The target is a bacterial carrier domain-containing protein.

Target sequence: MLTHDEVVTRLCELLTPFKKEGVILESNTQLVADLGLDSMQVMELLSTIEDEFDISVPLNIVPEVRTVHDLADRISKLVVPAS

Starting minibinder sequence: NHLTRRERDIIRAIQIPGEIAWFGKALSKVNARLKKIPPGSREARQATRLAARLIRKLKSLRAELAGNPFAN

Predicted complex (target, then binder):
Amino acid sequence: MLTHDEVVTRLCELLTPFKKEGVILESNTQLVADLGLDSMQVMELLSTIEDEFDISVPLNIVPEVRTVHDLADRISKLVVPAS
Amino acid sequence: NHLTRRERDIIRAIQIPGEIAWFGKALSKVNARLKKIPPGSREARQATRLAARLIRKLKSLRAELAGNPFAN
């Protein structure tokens, strides 16, 4: 099982290609406001997340997610051991 | 802490048009990228799968809006 903090760490690693000079990647980093991701880049990130965590991310959560923390919280709920 | 069904329907009626616009913009950008990359490449296959997923999501959102009692 992955903790919320472990998910945050892995997300920050995945966000490195989108990082702009001078931007610090942390839990409260905002995907649009701080990183400037457009809608296509967000969708590309989600595809990478699905591969990294071996999950399917429902697209209905995308408009609700603003920060790395928000995204990590949603991912951790999706990473559930098989019964 | 739980919204009533009426309250959820009202909120969704307000949210859905923005979601359609957001996912529609993403699809437009993906289609524009597809025109620029070699057919059959790994990148083209990934973009095609993403476009298909966006098309399905847009269909779902349009259907949800059409069925929402507060959208009309």

All structures and binding effects described here come from computational prediction, and none has been measured.

## Variant 1: W22Y and L50W

Once W22Y and L50W are introduced, the predicted interaction with the target weakens sharply. In the starting design, which serves as the first reference, binder W22 lies against target S39, V42, M43 and V62, and binder L50 against target M43. The variant cannot be placed reliably on the target, so its contacts are unknown and neither mutation can be blamed alone. Both are dropped.

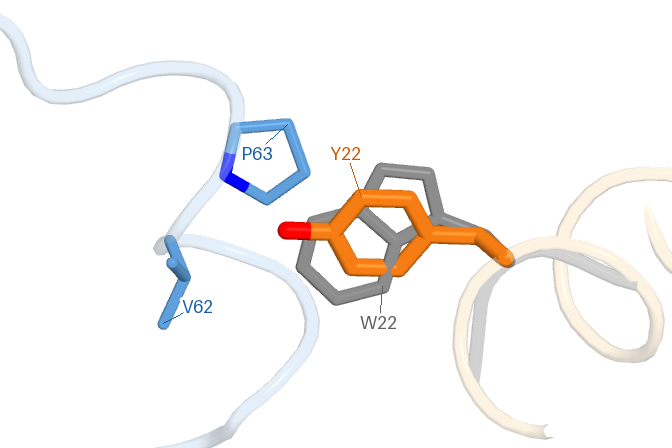
W22Y near target V62 and P63, with the earlier binder overlaid on the new pose (old side chain gray, new side chain orange, target residues blue). In every panel, a dashed line is a polar contact in that particular model; the text counts only contacts that most of the models share.

## Variant 2: E19L

Following E19L, the modelled complex shows essentially unchanged binding. Glutamate and leucine at this helix 1 position both rest against target P63, suggesting that the contact does not need a charge. The reference is retained.

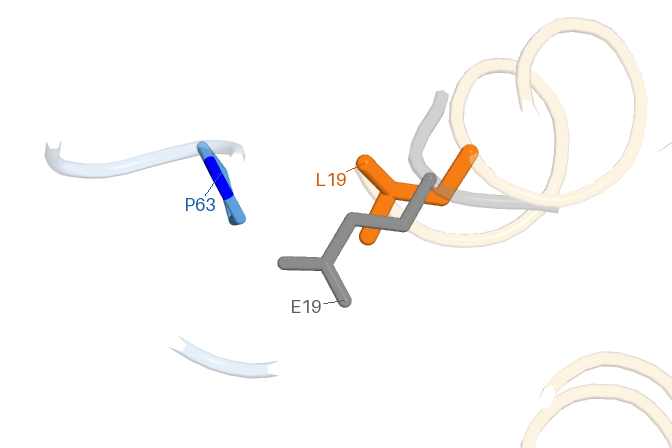
E19L beside target P63.

## Variant 3: K25D

It seems that K25D, when placed in the reference, is favorable to predicted binding. The lysine in helix 1 only grazes target S39, whereas aspartate forms a hydrogen bond with it. Binder R33 also gains a contact with target M40. A short carboxylate is a good acceptor for a serine hydroxyl, which plausibly explains the gain. This variant becomes the reference.

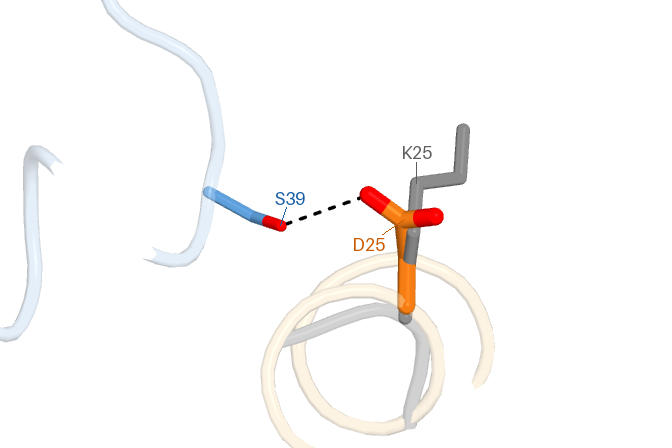
K25D beside target S39.

## Variant 4: K57H

After K57H, the binder is expected to gain affinity over the reference. Both side chains sit against target L59 from helix 2, so the contacts alone do not explain the difference. A largely neutral ring may suit the nonpolar leucine better than a flexible, charged lysine does. K57H is carried forward.

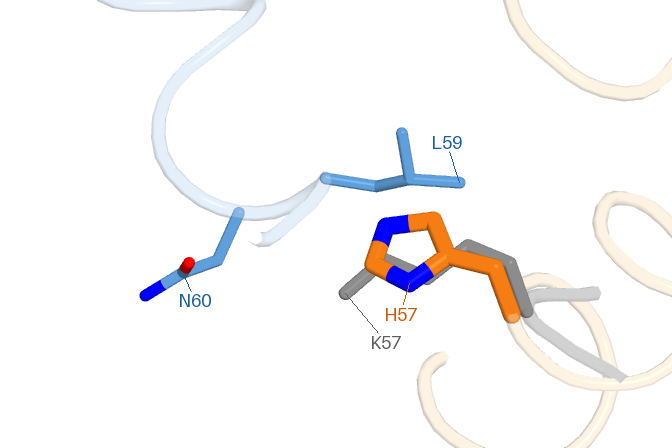
K57H with target L59 and N60.

## Variant 5: L50I and R53S

If L50I and R53S are made together, computed binding goes up. In helix 2, binder I50 keeps the leucine's contact with target M43 and also reaches E44 and S47. Binder S53 scarcely reaches target L59, and it gives up the arginine's salt bridge to target E50 and hydrogen bond to the backbone of target V57.

Elsewhere, binder Q46 now touches and hydrogen-bonds to target S47, and binder R49 forms a salt bridge with target D51. Binder W22 and F23 lose their packing against target M43, as does binder K29 against target D38. The new helix 2 contacts appear to outweigh the losses, although the effects of the two mutations cannot be separated. Both enter the reference.

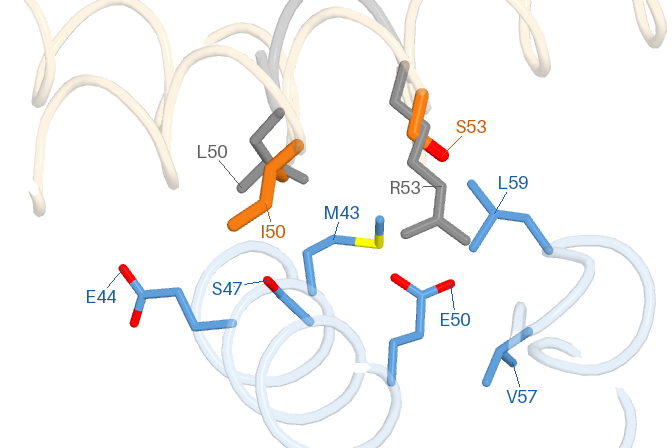
L50I and R53S with target M43, E44, S47, E50, V57 and L59.

## Variant 6: H57F

If the binder carries H57F, it is predicted to bind about as strongly as before. Phenylalanine covers target L59 and N60, as histidine does in the current reference, and binder F23 picks up target P63. Either ring seems adequate here, and H57 stays.

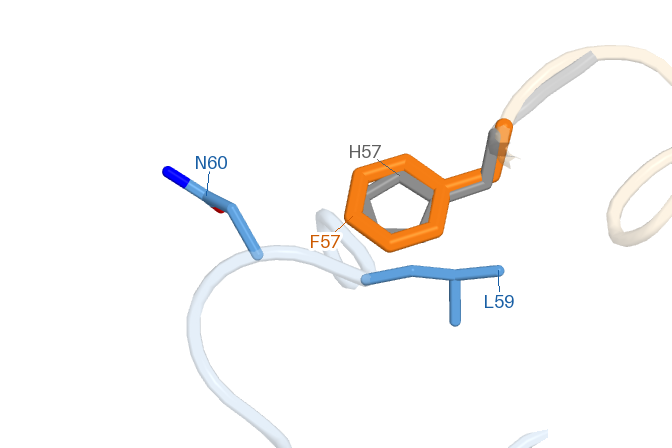
H57F with target L59 and N60.

## Variant 7: I50F

Once I50F is introduced, the modelled interaction weakens greatly. Phenylalanine retains target M43, E44 and S47 and adds M40, while binder F23 gains target P63. However, binder Q46 no longer packs against target S47, and the salt bridge from binder R49 to target D51 disappears. The bulkier ring probably disturbs the seating of helix 2, so touching more residues need not mean a better fit. I50 is retained.

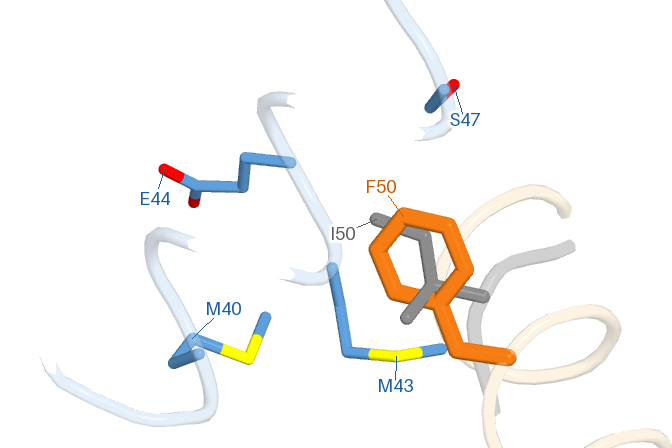
I50F among target M40, M43, E44 and S47.

## Variant 8: E19F and R33D

Following E19F and R33D, the complex shows impaired binding in the prediction. Binder F19 keeps the contact with target P63. Binder D33, also in helix 1, still touches target M40 but places a negative charge beside target E44, where arginine forms a salt bridge. Repulsion is the likely cause, though a contribution from E19F cannot be excluded. Neither mutation is kept.

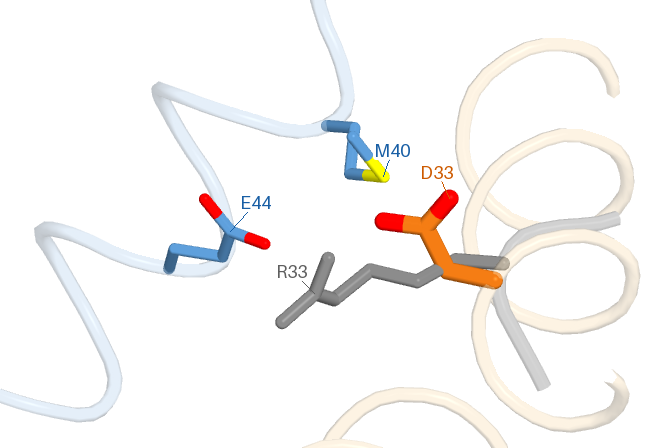
R33D with target M40 and E44.

## Variant 9: I50N

Placed in the reference, I50N appears unfavorable to computed binding. Asparagine still touches target M43 but trades the isoleucine's packing against E44 and S47 for a hydrogen bond to S47. Binder Q46 loses its own bond to that serine. The amide thus seems to replace an existing hydrogen bond at the cost of nonpolar packing. The reference stands.

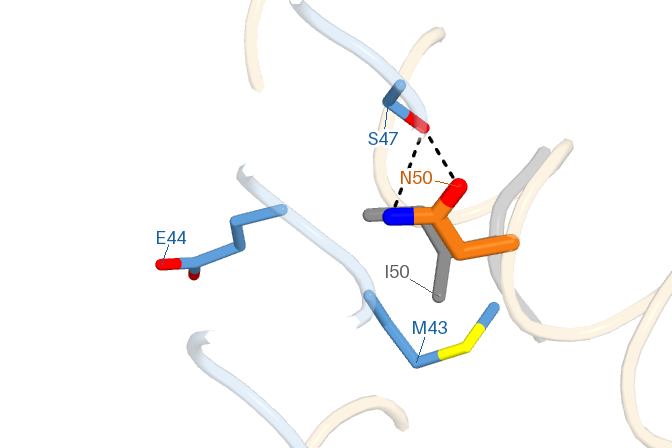
I50N with target M43, E44 and S47.

## Variant 10: R33Y

After R33Y, predicted affinity is roughly level with that of the reference. Tyrosine preserves the contact with target M40 without the salt bridge to target E44. That bridge therefore looks dispensable, at least when a large side chain still covers the methionine. R33 remains in place.

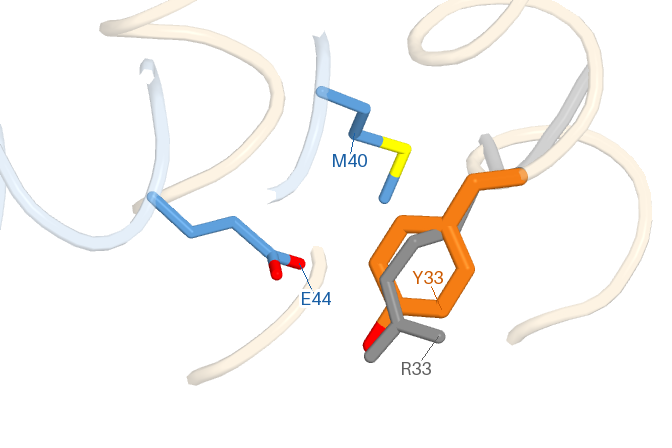
R33Y with target M40 and E44.

## Variant 11: A26M

If A26M is made, modelled binding goes down steeply. The alanine in helix 1 sits against target S39 and hydrogen-bonds to it through the backbone. Methionine spreads over target S39, M40 and M43, but that bond is lost, along with the one from binder D25 to target S39. Binder E19 and W22 also lose target P63 and V42, respectively. The longer side chain probably pries apart a close fit, and it is not kept.

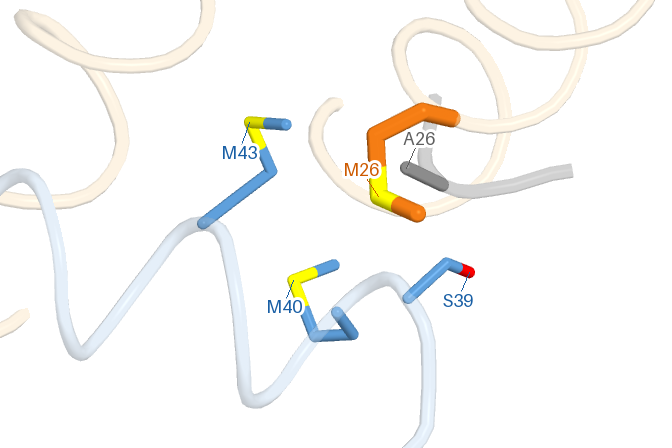
A26M with target S39, M40 and M43.

## Variant 12: W22F and R33K

With W22F and R33K, the binder is expected to hold the target about as strongly as the reference does. Binder F22 meets target S39, V42 and V62, as tryptophan does, and binder K33 preserves both the contact with target M40 and the salt bridge to E44. Binder F23 regains target M43. These conservative replacements appear to do the same jobs as the originals, and the reference is unchanged.

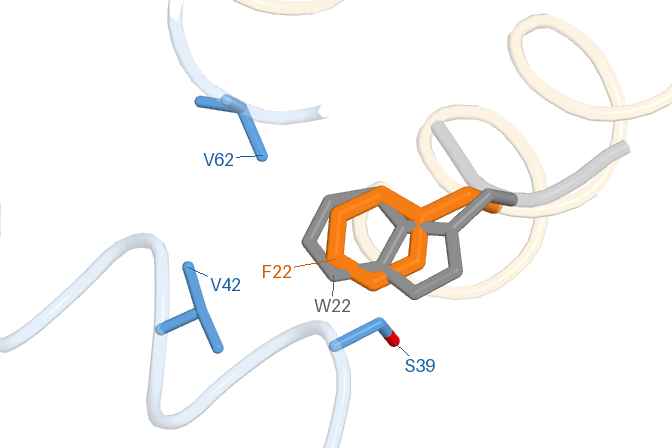
W22F with target S39, V42 and V62.

## Variant 13: G24S

Once G24S is introduced, the predicted interaction persists largely unaltered. Neither glycine nor serine at this helix 1 position makes a consistent contact with the target, which fits the lack of effect. G24 is retained.

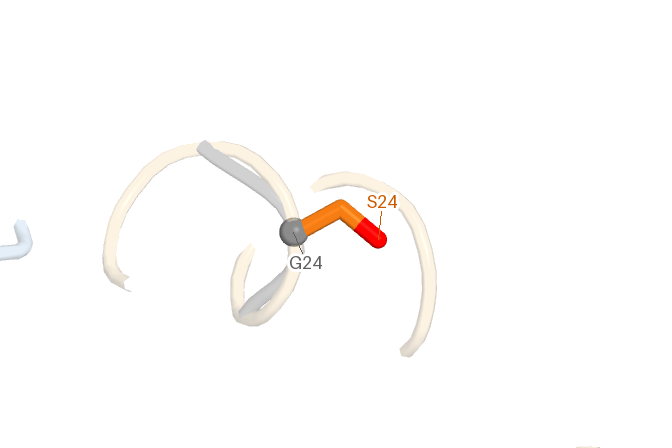
G24S, with no target residue near enough to be drawn.

## Variant 14: Q46K

Following Q46K, the complex shows much the same computed binding. Lysine stays against target S47, but its hydrogen bond goes to target T48, whereas the glutamine's goes to S47. One polar contact apparently substitutes for the other. Q46 stays in the reference.

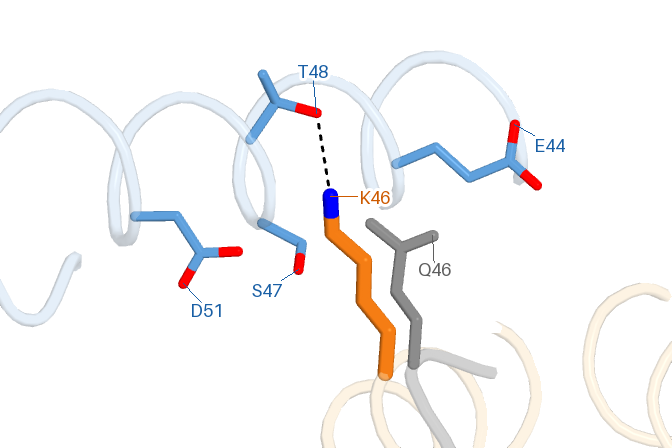
Q46K with target E44, S47, T48 and D51.

## Variant 15: A26S

It seems that A26S is strongly unfavorable to predicted binding. Serine keeps the alanine's packing and backbone hydrogen bond with target S39 and adds a bond to that residue's backbone, while binder F23 regains target M43. These contacts do not account for the loss. Together with A26M, the result suggests a site that tolerates little beyond a methyl group, and burying a hydroxyl may carry a further cost. A26 is retained.

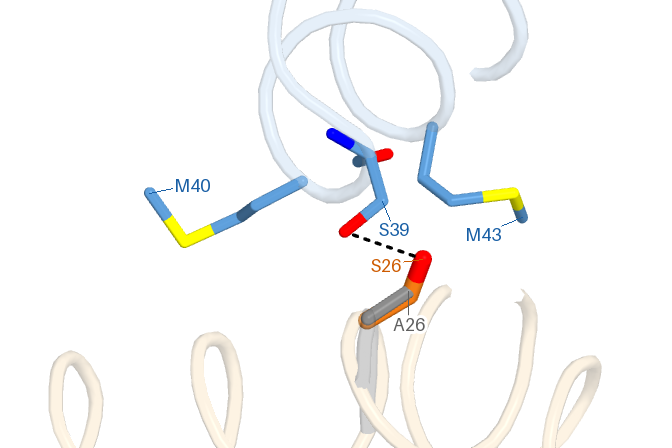
A26S with target S39, M40 and M43.

## Variant 16: L54F and H57M

After L54F and H57M, the binder is predicted to show a large loss in affinity. In the reference, helix 2 presents L54 to target M43 and H57 to target L59 and N60. No dependable bound arrangement emerges for the variant, so contacts offer no explanation. Crowding at position 54 and loss of the ring at position 57 are both possible causes. Neither mutation is adopted.

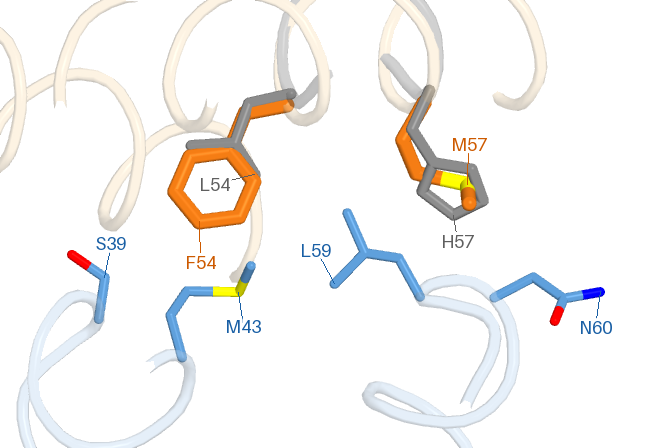
L54F and H57M near target S39, M43, L59 and N60, with the earlier binder overlaid on the new pose.

## Final design

The best design overall carries K25D, L50I, R53S and K57H. Its predicted binding is far better than that of the starting design, and its interface is modelled with confidence.

Final sequence: NHLTRRERDIIRAIQIPGEIAWFGDALSKVNARLKKIPPGSREARQATRIAASLIRHLKSLRAELAGNPFAN

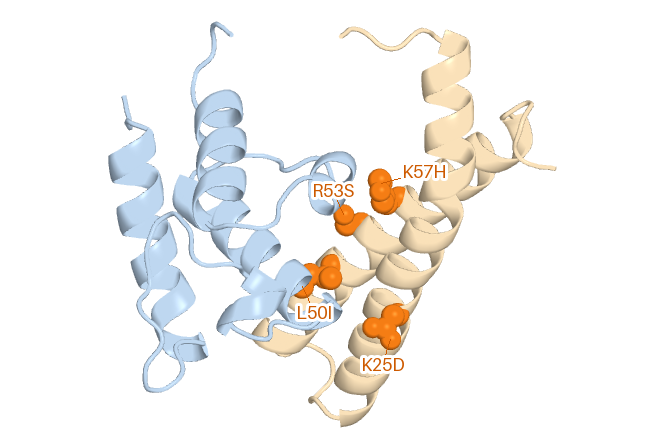
The final complex, with the target in pale blue, the binder in pale orange and the side chains that differ from the start as orange spheres.

## What the target wants from a binder

On helix 1, the predictions favor a close fit around target S39, with alanine at binder position 26 and a short hydrogen-bond acceptor, aspartate, at 25. Aromatic residues at 22 and 23 cover target V42, L59 and V62. Binder K29, V30 and R33 surround target M40, with K29 and R33 also pairing with target D38 and E44. Position 33 accepts tyrosine, or lysine when tested alongside W22F.

On helix 2, they favor a medium-sized aliphatic residue at position 50, best seen as isoleucine together with S53. It lies against target M43, as does binder L54. A histidine or phenylalanine ring at 57 suits target L59 and N60. Glutamine or lysine at 46 supplies a hydrogen bond to target S47 or T48, and arginine at 49 pairs with target D51.

The predictions argue against a larger or polar side chain at binder position 26, and against phenylalanine or asparagine at 50. A negative charge at 33 is probably also best avoided, as are the combinations W22Y with L50W and L54F with H57M.